An aspartate on a helix of the cell division protein ZapA, from an Alphaproteobacteria bacterium, is the landmark of this site: several residues of a nanobody's CDR2 loop gather around it. Nearby lies a hydrophobic patch bordered by charged side chains.

The target sequence is: MPEIEISIAGRNYRVACGPGEEQHLNAAARVIDIEAEALRRANGAIPESRLMLMSALIIADRLNGTEARLRALEETLQDTQRKLRISEAKLREAAASPPARPRDQANLFADDLAEDAIALLEQTADRLERLADRVAPAD

The starting nanobody is: QVQLQESGGGLVQPGGSLRLSCAASGTNSRLFIAGWYRQAPGKERELVASIFKYGTINYAESVEGRFTISRDNVKNTLYLQMNSLKPEDTAMYYCRDLVTDSWGQGTQVTVSS

The two are predicted to dock like this:
């Protein structure tokens, strides 16, 4: 069985390693070494077992923070997806409505309302186009 | 060889506030894993709050919502903000560096009318 040598806080360890796992094991050893070296430099002589225990606790601390951030991002994603569904439903409702009638039936005050209605329709069409560009079409 | 010095204790009325400080010194001293403990007369020393390098914080149930632990990594100083103090909070308060298992000498907090 092949072995590799890893270094943690100035000590060498021989670890059994399966074929193709050397890079993964070295990467894991580097994570431990970073924390163990920081502790050793900051606190002076520490018994090896305590140094390794404290390093493990710090790594667990980092994992907990990463998991909390992942949960927060998942919540944000769900909220964003909900808001997207609502916006898409509103756009489908706007697209299904008939266009505002032309002002062929309008009096003089209705001309100003028709201009406002045209501006709103143009704004809605712009929003539809921008949302379509941002939504994955294959889904 | 971390040296820890607490300060900020004293006498306060119920409902009052205090802020404890723990200054760490020594060669390259850092408070990567640290906490506040307290010991009331006739009782065992108990954890009040702890803080880890990357931000995990734990509180004793009896102080959660009233106490806040924090750390200034530039000054190497640990703090405990104690609000809504109760007579039951009366104790000697100790700073601990969990990495080196080092303790300060303590600062007395007394909450009485």
């Amino acid at each position: 069985m092949p072995e590799i040598e890893i270094s943690i806080a100035g000590r060498n360890y021989r670890v059994a390693c399966g074929p193709g796992e050397e890079q993964h094991l070295n990467a894991a050893a580097r994570v431990i070494d970073i924390e163990a070296e920081a502790l050793r430099r900051a606190n002076g002589a520490i018994p090896e077992s305590r140094l390794m225990l404290m390093s493990a606790l710090i790594i667990a601390d980092r994992l907990n923070g990463t998991e909390a951030r992942l949960r927060a991002l998942e919540e944000t994603l769900q909220d964003t997806q909900r808001k997207l569904r609502i916006s898409e439903a509103k756009l489908r409702e706007a697209a299904a409505s008939p266009p505002a009638r032309p002002r062929d039936q309008a009096n003089l005050f209705a001309d100003d309302l028709a201009e406002d209605a045209i501006a709103l329709l143009e704004q809605t069409a712009d929003r539809l186009e921008r949302l379509a560009d941002r939504v994955a079409p294959a889904d | 060889q971390v040296q820890l010095q607490e300060s900020g204790g004293g006498l306060v009325q119920p409902g009052g506030s205090l802020r404890l400080s723990c200054a760490a010194s020594g060669t390259n001293s850092r408070l990567f894993i640290a906490g506040w403990y307290r010991q009331a007369p006739g009782k065992e020393r108990e954890l009040v709050a702890s803080i880890f390098k990357y931000g995990t914080i734990n509180y004793a149930e009896s102080v959660e919502g009233r106490f806040t632990i924090s750390r200034d990594n530039v000054k190497n100083t640990l703090y405990l903000q104690m609000n809504s103090l109760k007579p039951e909070d009366t104790a000697m308060y100790y700073c601990r560096d969990l990495v080196t298992d080092s303790w300060g000498q303590g600062t007395q907090v007394t909450v009485s009318s």

Numbering runs sequentially along each chain and follows no antibody scheme. The aspartate is the target's D61, and CDR2 also reaches the target's E35, I58 and R62. CDR1 rests on the target's L39, A42, M54 and I58, while CDR3 meets its L39, N43 and R50. All structures and outcomes here are computed rather than measured, so real binding may differ. Each variant is built on the current lead, the best design so far, and mutations always refer to the binder.

We begin with Y54E, which replaces a CDR2 tyrosine that hydrogen-bonds to the target's E35 and D61 and lies against I58 and R62. The resulting complex is predicted to be far looser than with the starting design, which remains the lead. No reliable binding pose emerges. Glutamate probably fails to cover the surface under the ring, and it brings negative charge close to acidic target residues.

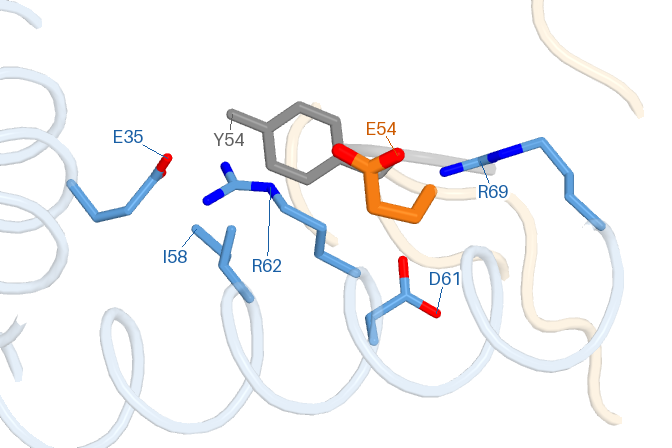
Y54E is shown with the old side chain in gray, the new one in orange, and target residues including E35, I58, D61 and R62 in blue. Here and below, any dashes link polar atoms that lie close in one sampled model; the text follows the consensus of the predictions, so the two can differ.

S29Q and F32A come together in CDR1, where S29 only grazes the target's A42 and F32 rests on L39 and A42. With both made, recognition of the target is expected to improve, and this variant becomes the current lead. Q29 still just grazes A42, while A32 lightly brushes L39 and I58. Perhaps removing a bulky ring lets the loop settle better, but the contacts do not explain the gain, and neither mutation can take sole credit.

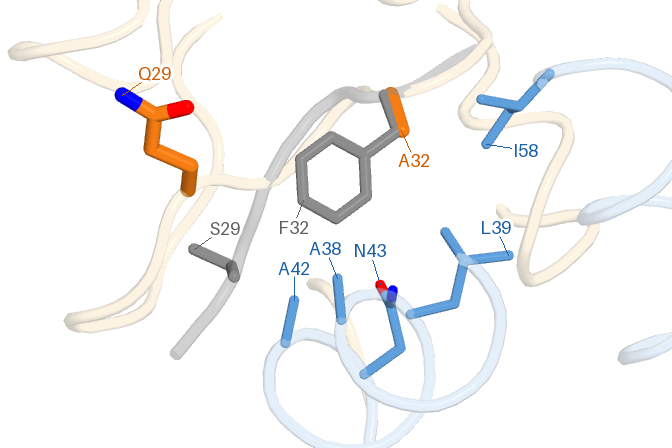
F32A and S29Q are shown with the target's A38, L39, A42, N43 and I58.

F52N changes a CDR2 phenylalanine that sits against the target's L57 and D61. In this variant, the modelled bond with the target is far weaker than in the current lead, so the mutation is dropped. The binder can no longer be placed with confidence. A small polar amide is probably a poor substitute for a broad nonpolar face against the helix.

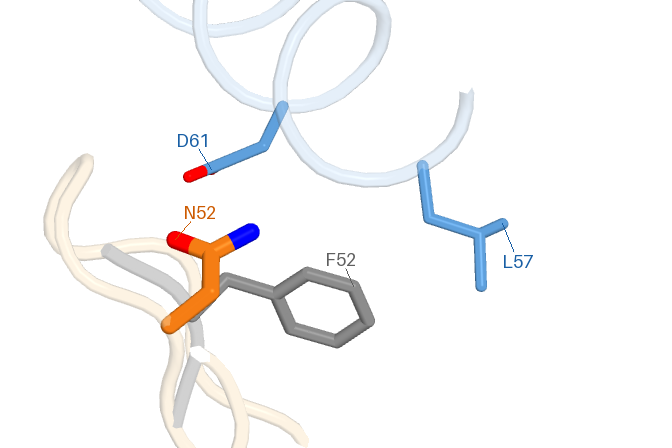
F52N is overlaid on the earlier design's pose, beside the target's L57 and D61.

A32F restores the ring where alanine brushes the target's L39 and I58, and N58S alters a CDR2 residue with no lasting target contact. The pair appears to impair predicted binding and is not kept. F32 again lies on L39 and A42, and the binder's V99 gains contact with the target's N43, so more contact need not mean a better complex. This fits a preference for a small residue at binder position 32, although N58S may contribute.

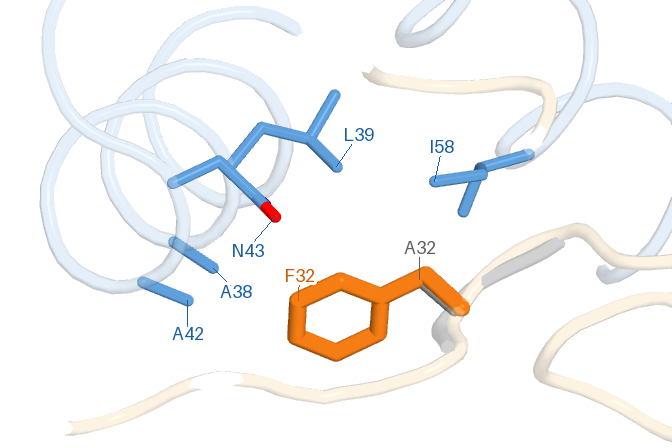
A32F is shown among the target's A38, L39, A42, N43 and I58.

A32V enlarges the same alanine, while V99E replaces a CDR3 valine that nestles against the target's L39 and M54 and makes a backbone hydrogen bond to R50. This binder is predicted to hold the target far more loosely, and the lead stands. No dependable pose is found. Pressing a carboxylate onto a hydrophobic patch is plausibly costly even with R50 nearby, though crowding at position 32 could also matter.

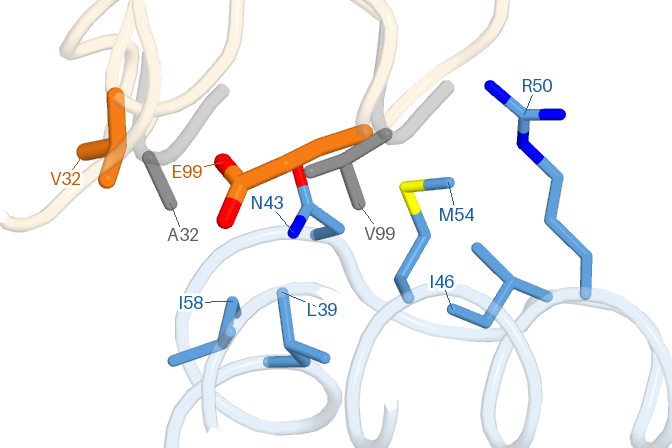
V99E and A32V are shown with target residues including L39, R50, M54 and I58.

K53I and T56S both fall in CDR2. K53 forms a salt bridge with the target's E35, lies along I58 and has a backbone hydrogen bond to D61, while T56 also hydrogen-bonds to D61. The computed interaction is greatly weakened, and the variant is set aside. S56 keeps the threonine's hydrogen bonds, whereas I53 merely skims I58, which makes the loss of lysine the likelier cause.

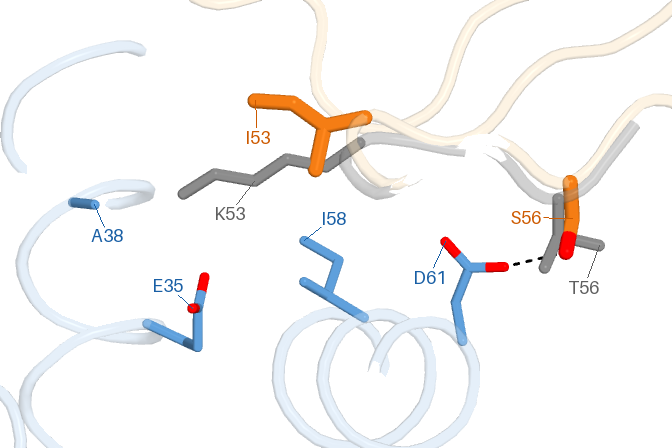
K53I and T56S appear beside the target's E35, A38, I58 and D61.

F52H replaces the ring lying on the target's L57 and D61, and G55Y adds a large side chain where glycine hardly reaches D61. The complex is predicted to be far looser than with the current lead, which stays. The binder adopts a different pose, with H52 on the target's L39, M54 and I58, and Y55 on L39, N43, I46, R50 and M54. The shift suggests that the pair unsettles the usual seating of CDR2.

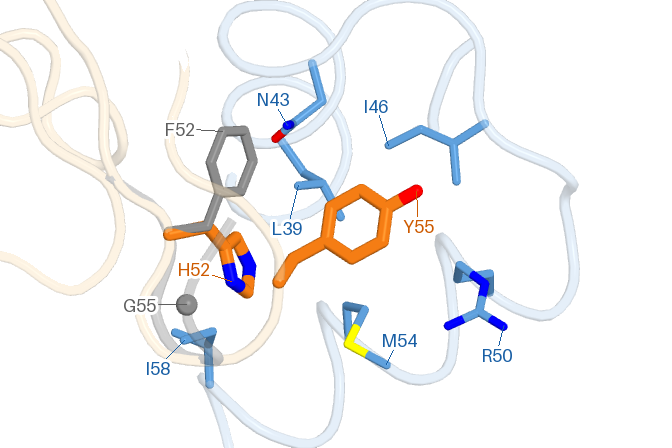
F52H and G55Y are shown with the old binder overlaid on the variant's pose, near the target's L39, N43, I46, R50, M54 and I58.

G55Y is next made alone, at the same glycine beside the target's D61. Recognition of the target is expected to improve, and the variant becomes the current lead, carrying S29Q and F32A with it. Y55 makes a backbone hydrogen bond to D61 and lies over the target's N64, G65 and A68. This added stretch of helix seems to outweigh the contacts lost between the binder's F52 and the target's L57, and between K53 and D61, along with Y54's packing against D61. The comparison also implicates F52H in the previous result.

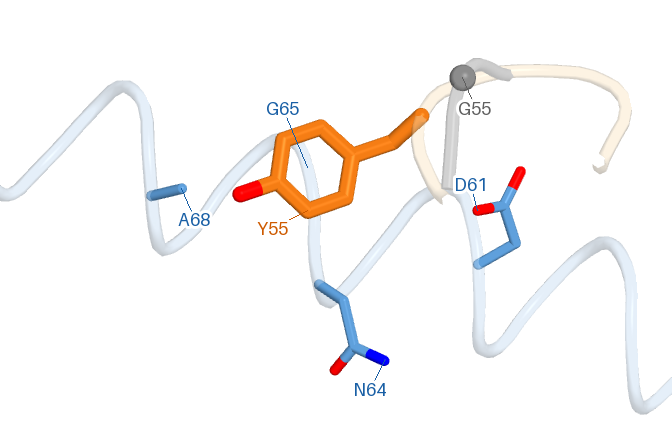
G55Y is shown with the target's D61, N64, G65 and A68.

N28G removes a CDR1 side chain that hydrogen-bonds to the backbone of the target's R41 and rests on A42. The modelled bond with the target is about as strong as in the current lead, which is retained. G28 has only a glancing contact with A42. The lost hydrogen bond may be worth little, as often happens at the rim of an interface, where water can take its place.

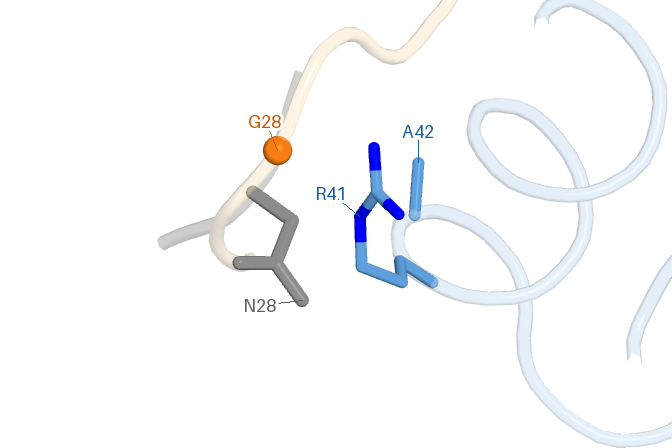
N28G is shown next to the target's R41 and A42.

R30E reverses the charge of a CDR1 arginine that touches the target's A42 and hydrogen-bonds to its backbone, while Y55G takes the ring off N64, G65 and A68. Together they appear to impair predicted binding severely, and neither is kept. E30 has no stable contact, G55 scarcely meets D61, and the binder's R96 now sits near the target's similarly charged R50. The binder's K53 and Y54 regain their earlier contacts with D61, apparently to little effect. Undoing G55Y probably explains part of the loss, with R30E adding to it.

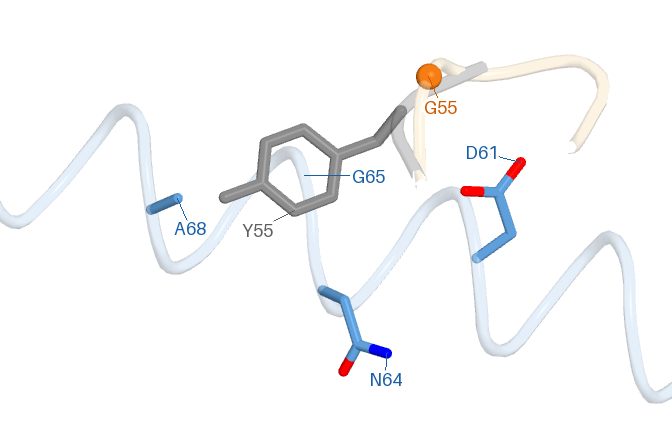
Y55G is shown against the target's D61, N64, G65 and A68.

F52I exchanges the ring on the target's D61 for a branched side chain, and Y55G again removes the tyrosine covering N64, G65 and A68. This binder is predicted to hold the target more loosely, so the lead is unchanged. I52 contacts I58 and D61, G55 keeps a backbone hydrogen bond to D61, and the binder's I33 picks up the target's M54 and L57. Losing the tyrosine could account for the decline, so position 52 may tolerate another hydrophobic residue better than a polar one.

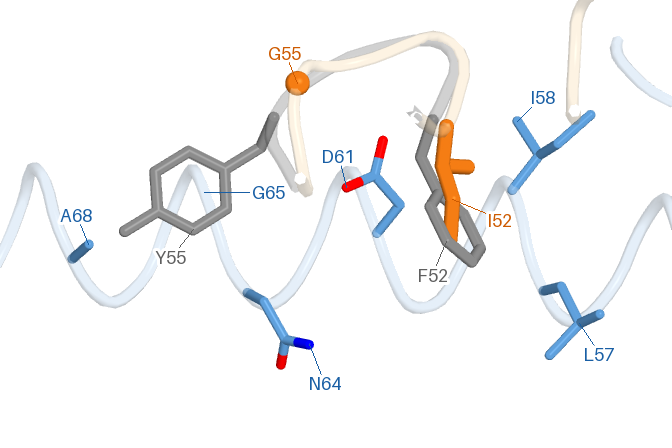
Y55G and F52I are shown with the target's L57, I58, D61, N64, G65 and A68.

V99N and T100S alter CDR3, where V99 lies on the target's L39 and M54 and T100 on N43. The computed interaction is greatly weakened, and the pair is discarded. Both new residues keep the old contacts, and N99 adds N43. Elsewhere CDR1 gains some contact, but the binder's Y55 loses the target's N64 and A68. A polar amide on the hydrophobic patch may be unfavorable and may tilt the binder, though the effect of T100S cannot be separated out.

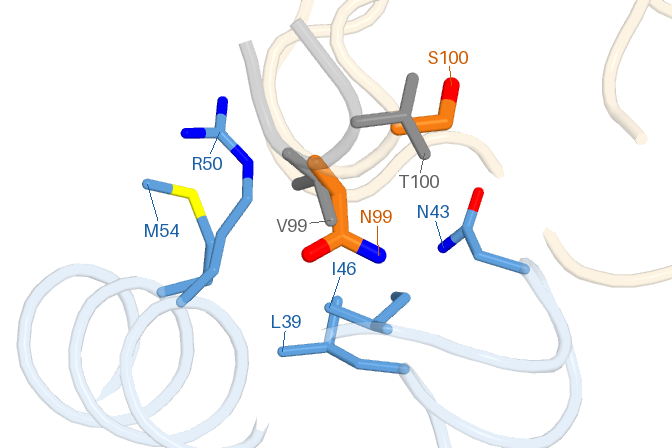
V99N and T100S appear with the target's L39, N43, I46, R50 and M54.

K53L changes only the lysine that pairs with the target's E35 and lies along I58. The complex is predicted to be far looser than with the current lead, so lysine stays. No trustworthy pose remains. Leucine offers nonpolar surface but no charge, so this result, like the one involving K53I, suggests that the salt bridge is an anchor.

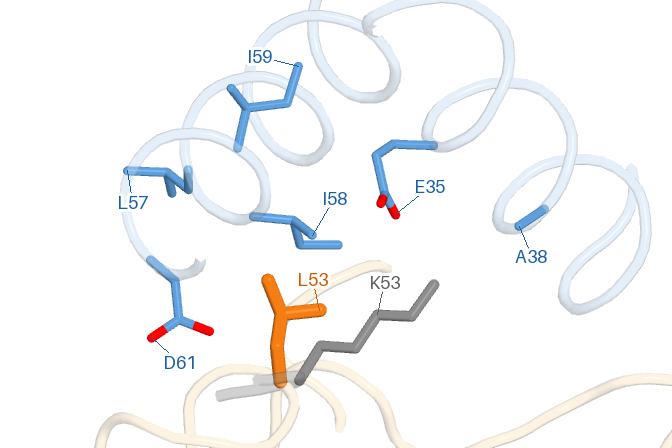
K53L is overlaid on the earlier design's pose, near target residues including E35, I58 and D61.

R30P replaces the arginine bonded to the backbone of the target's A42, and Y55I replaces the ring over N64, G65 and A68. With these mutations, recognition is expected to deteriorate, and the lead holds. P30 makes no lasting contact, I55 reaches N64 and G65 but not A68, and the binder's R96 again approaches the target's R50. Either the shorter reach of isoleucine or the lost CDR1 contact could be responsible.

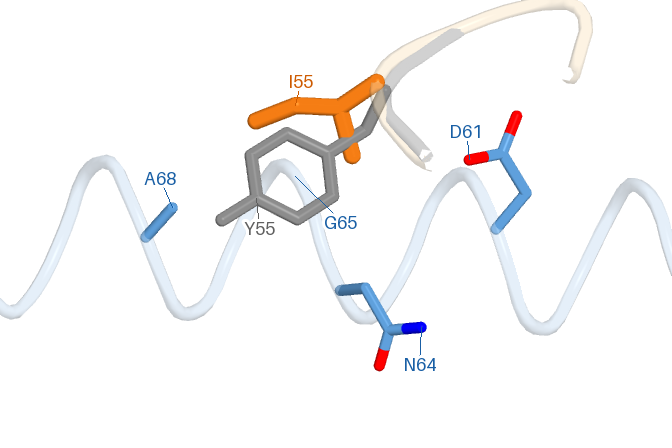
Y55I is shown beside the target's D61, N64, G65 and A68.

Y55K puts a flexible, charged chain in place of that same ring, while L98Y changes a CDR3 residue that has a backbone hydrogen bond to the target's R50. The modelled bond with the target is weaker than in the current lead, and the variant is not adopted. K55 touches G65 and A68 but misses N64. Y98 keeps the backbone bond and adds nothing, and the binder's R96 comes near R50. Poorer coverage of the helix and charge repulsion are both plausible causes, and neither mutation is isolated.

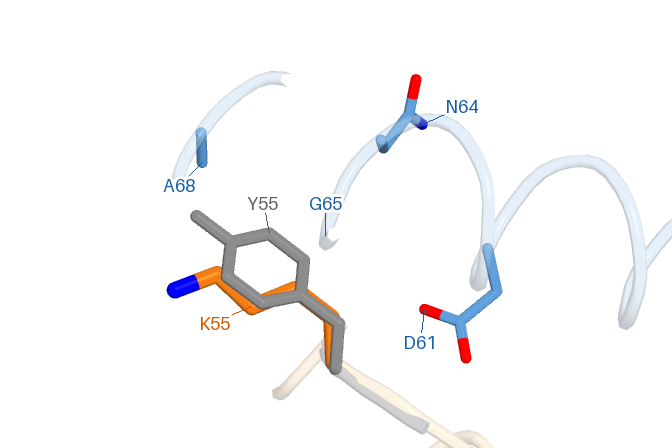
Y55K is shown with the target's D61, N64, G65 and A68.

T56N swaps the threonine whose backbone and side chain hydrogen-bond to the target's D61. It appears to have essentially no effect on predicted binding, and the lead keeps threonine. N56 makes the same kinds of bond, suggesting that another small polar side chain can do this job.

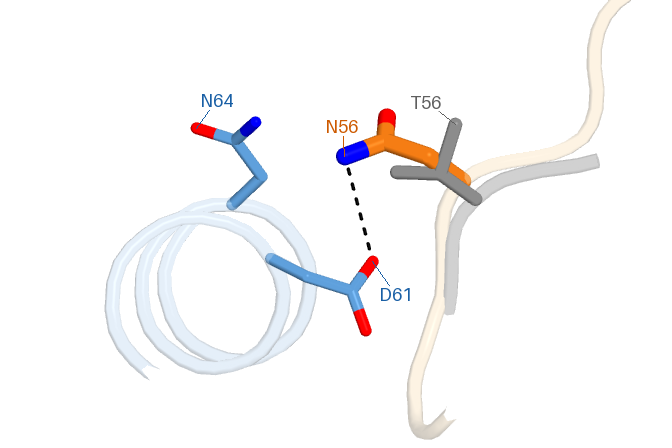
T56N is shown next to the target's D61 and N64.

F52H and Y55L replace the rings that lie on the target's D61 and on N64, G65 and A68, respectively. This binder is predicted to hold the target far more loosely and does not displace the lead. It has no convincing pose from which to read contacts. The result agrees with the other polar replacements of F52, although leucine at position 55 may add to the loss.

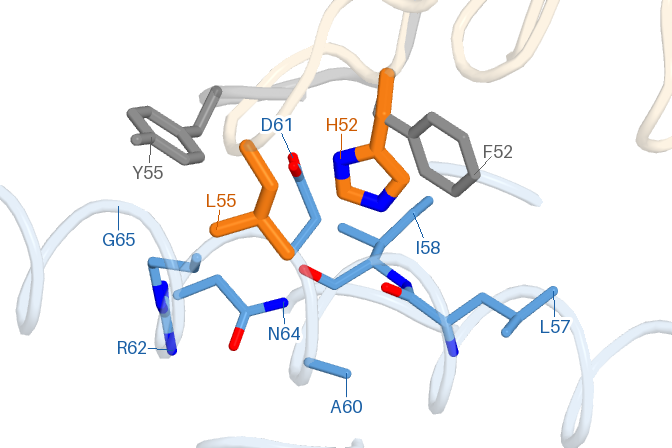
Y55L and F52H are overlaid on the earlier design's pose, with target residues including L57, D61, N64 and G65.

The best design overall carries S29Q, F32A and G55Y. It is predicted to bind far better than the starting nanobody, and its interface is modelled with confidence.

Its sequence is: QVQLQESGGGLVQPGGSLRLSCAASGTNQRLAIAGWYRQAPGKERELVASIFKYYTINYAESVEGRFTISRDNVKNTLYLQMNSLKPEDTAMYYCRDLVTDSWGQGTQVTVSS

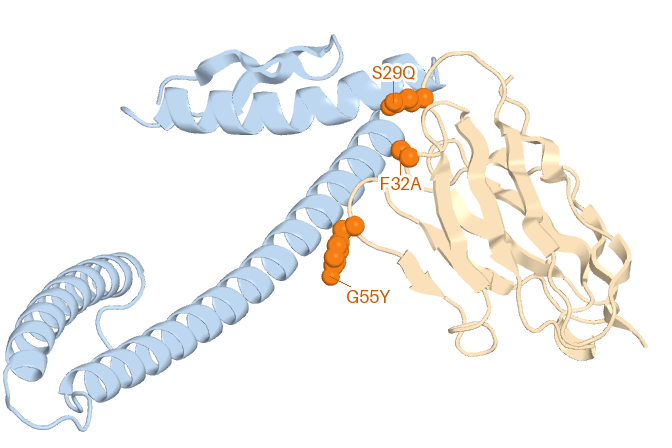
The whole final complex is shown with the target in pale blue, the binder in pale orange, and the side chains that differ from the start as orange spheres.

Against this target, the predictions favor a binder whose CDR2 is seated around D61. They call for a hydrophobic residue at binder position 52, with phenylalanine the best supported, a lysine at 53 to pair with the target's E35, and a tyrosine at 54 to bond with E35 while covering I58 and R62. Tyrosine at binder position 55, the only gain traced to a single mutation, extends the interface over the target's N64, G65 and A68. Position 56 suits a small hydrogen-bonding residue such as threonine or asparagine.

Outside CDR2, the evidence comes mostly from paired mutations and is less certain. It favors alanine at binder position 32, arginine at 30 beside the target's A42, and a nonpolar valine at 99 against the target's L39 and M54, while the side chain at binder position 28 seems dispensable. The changes to avoid, by these predictions, are polar residues at 52 or 99, an acid at 54, loss of the positive charge at 53, and removal of the ring at 55.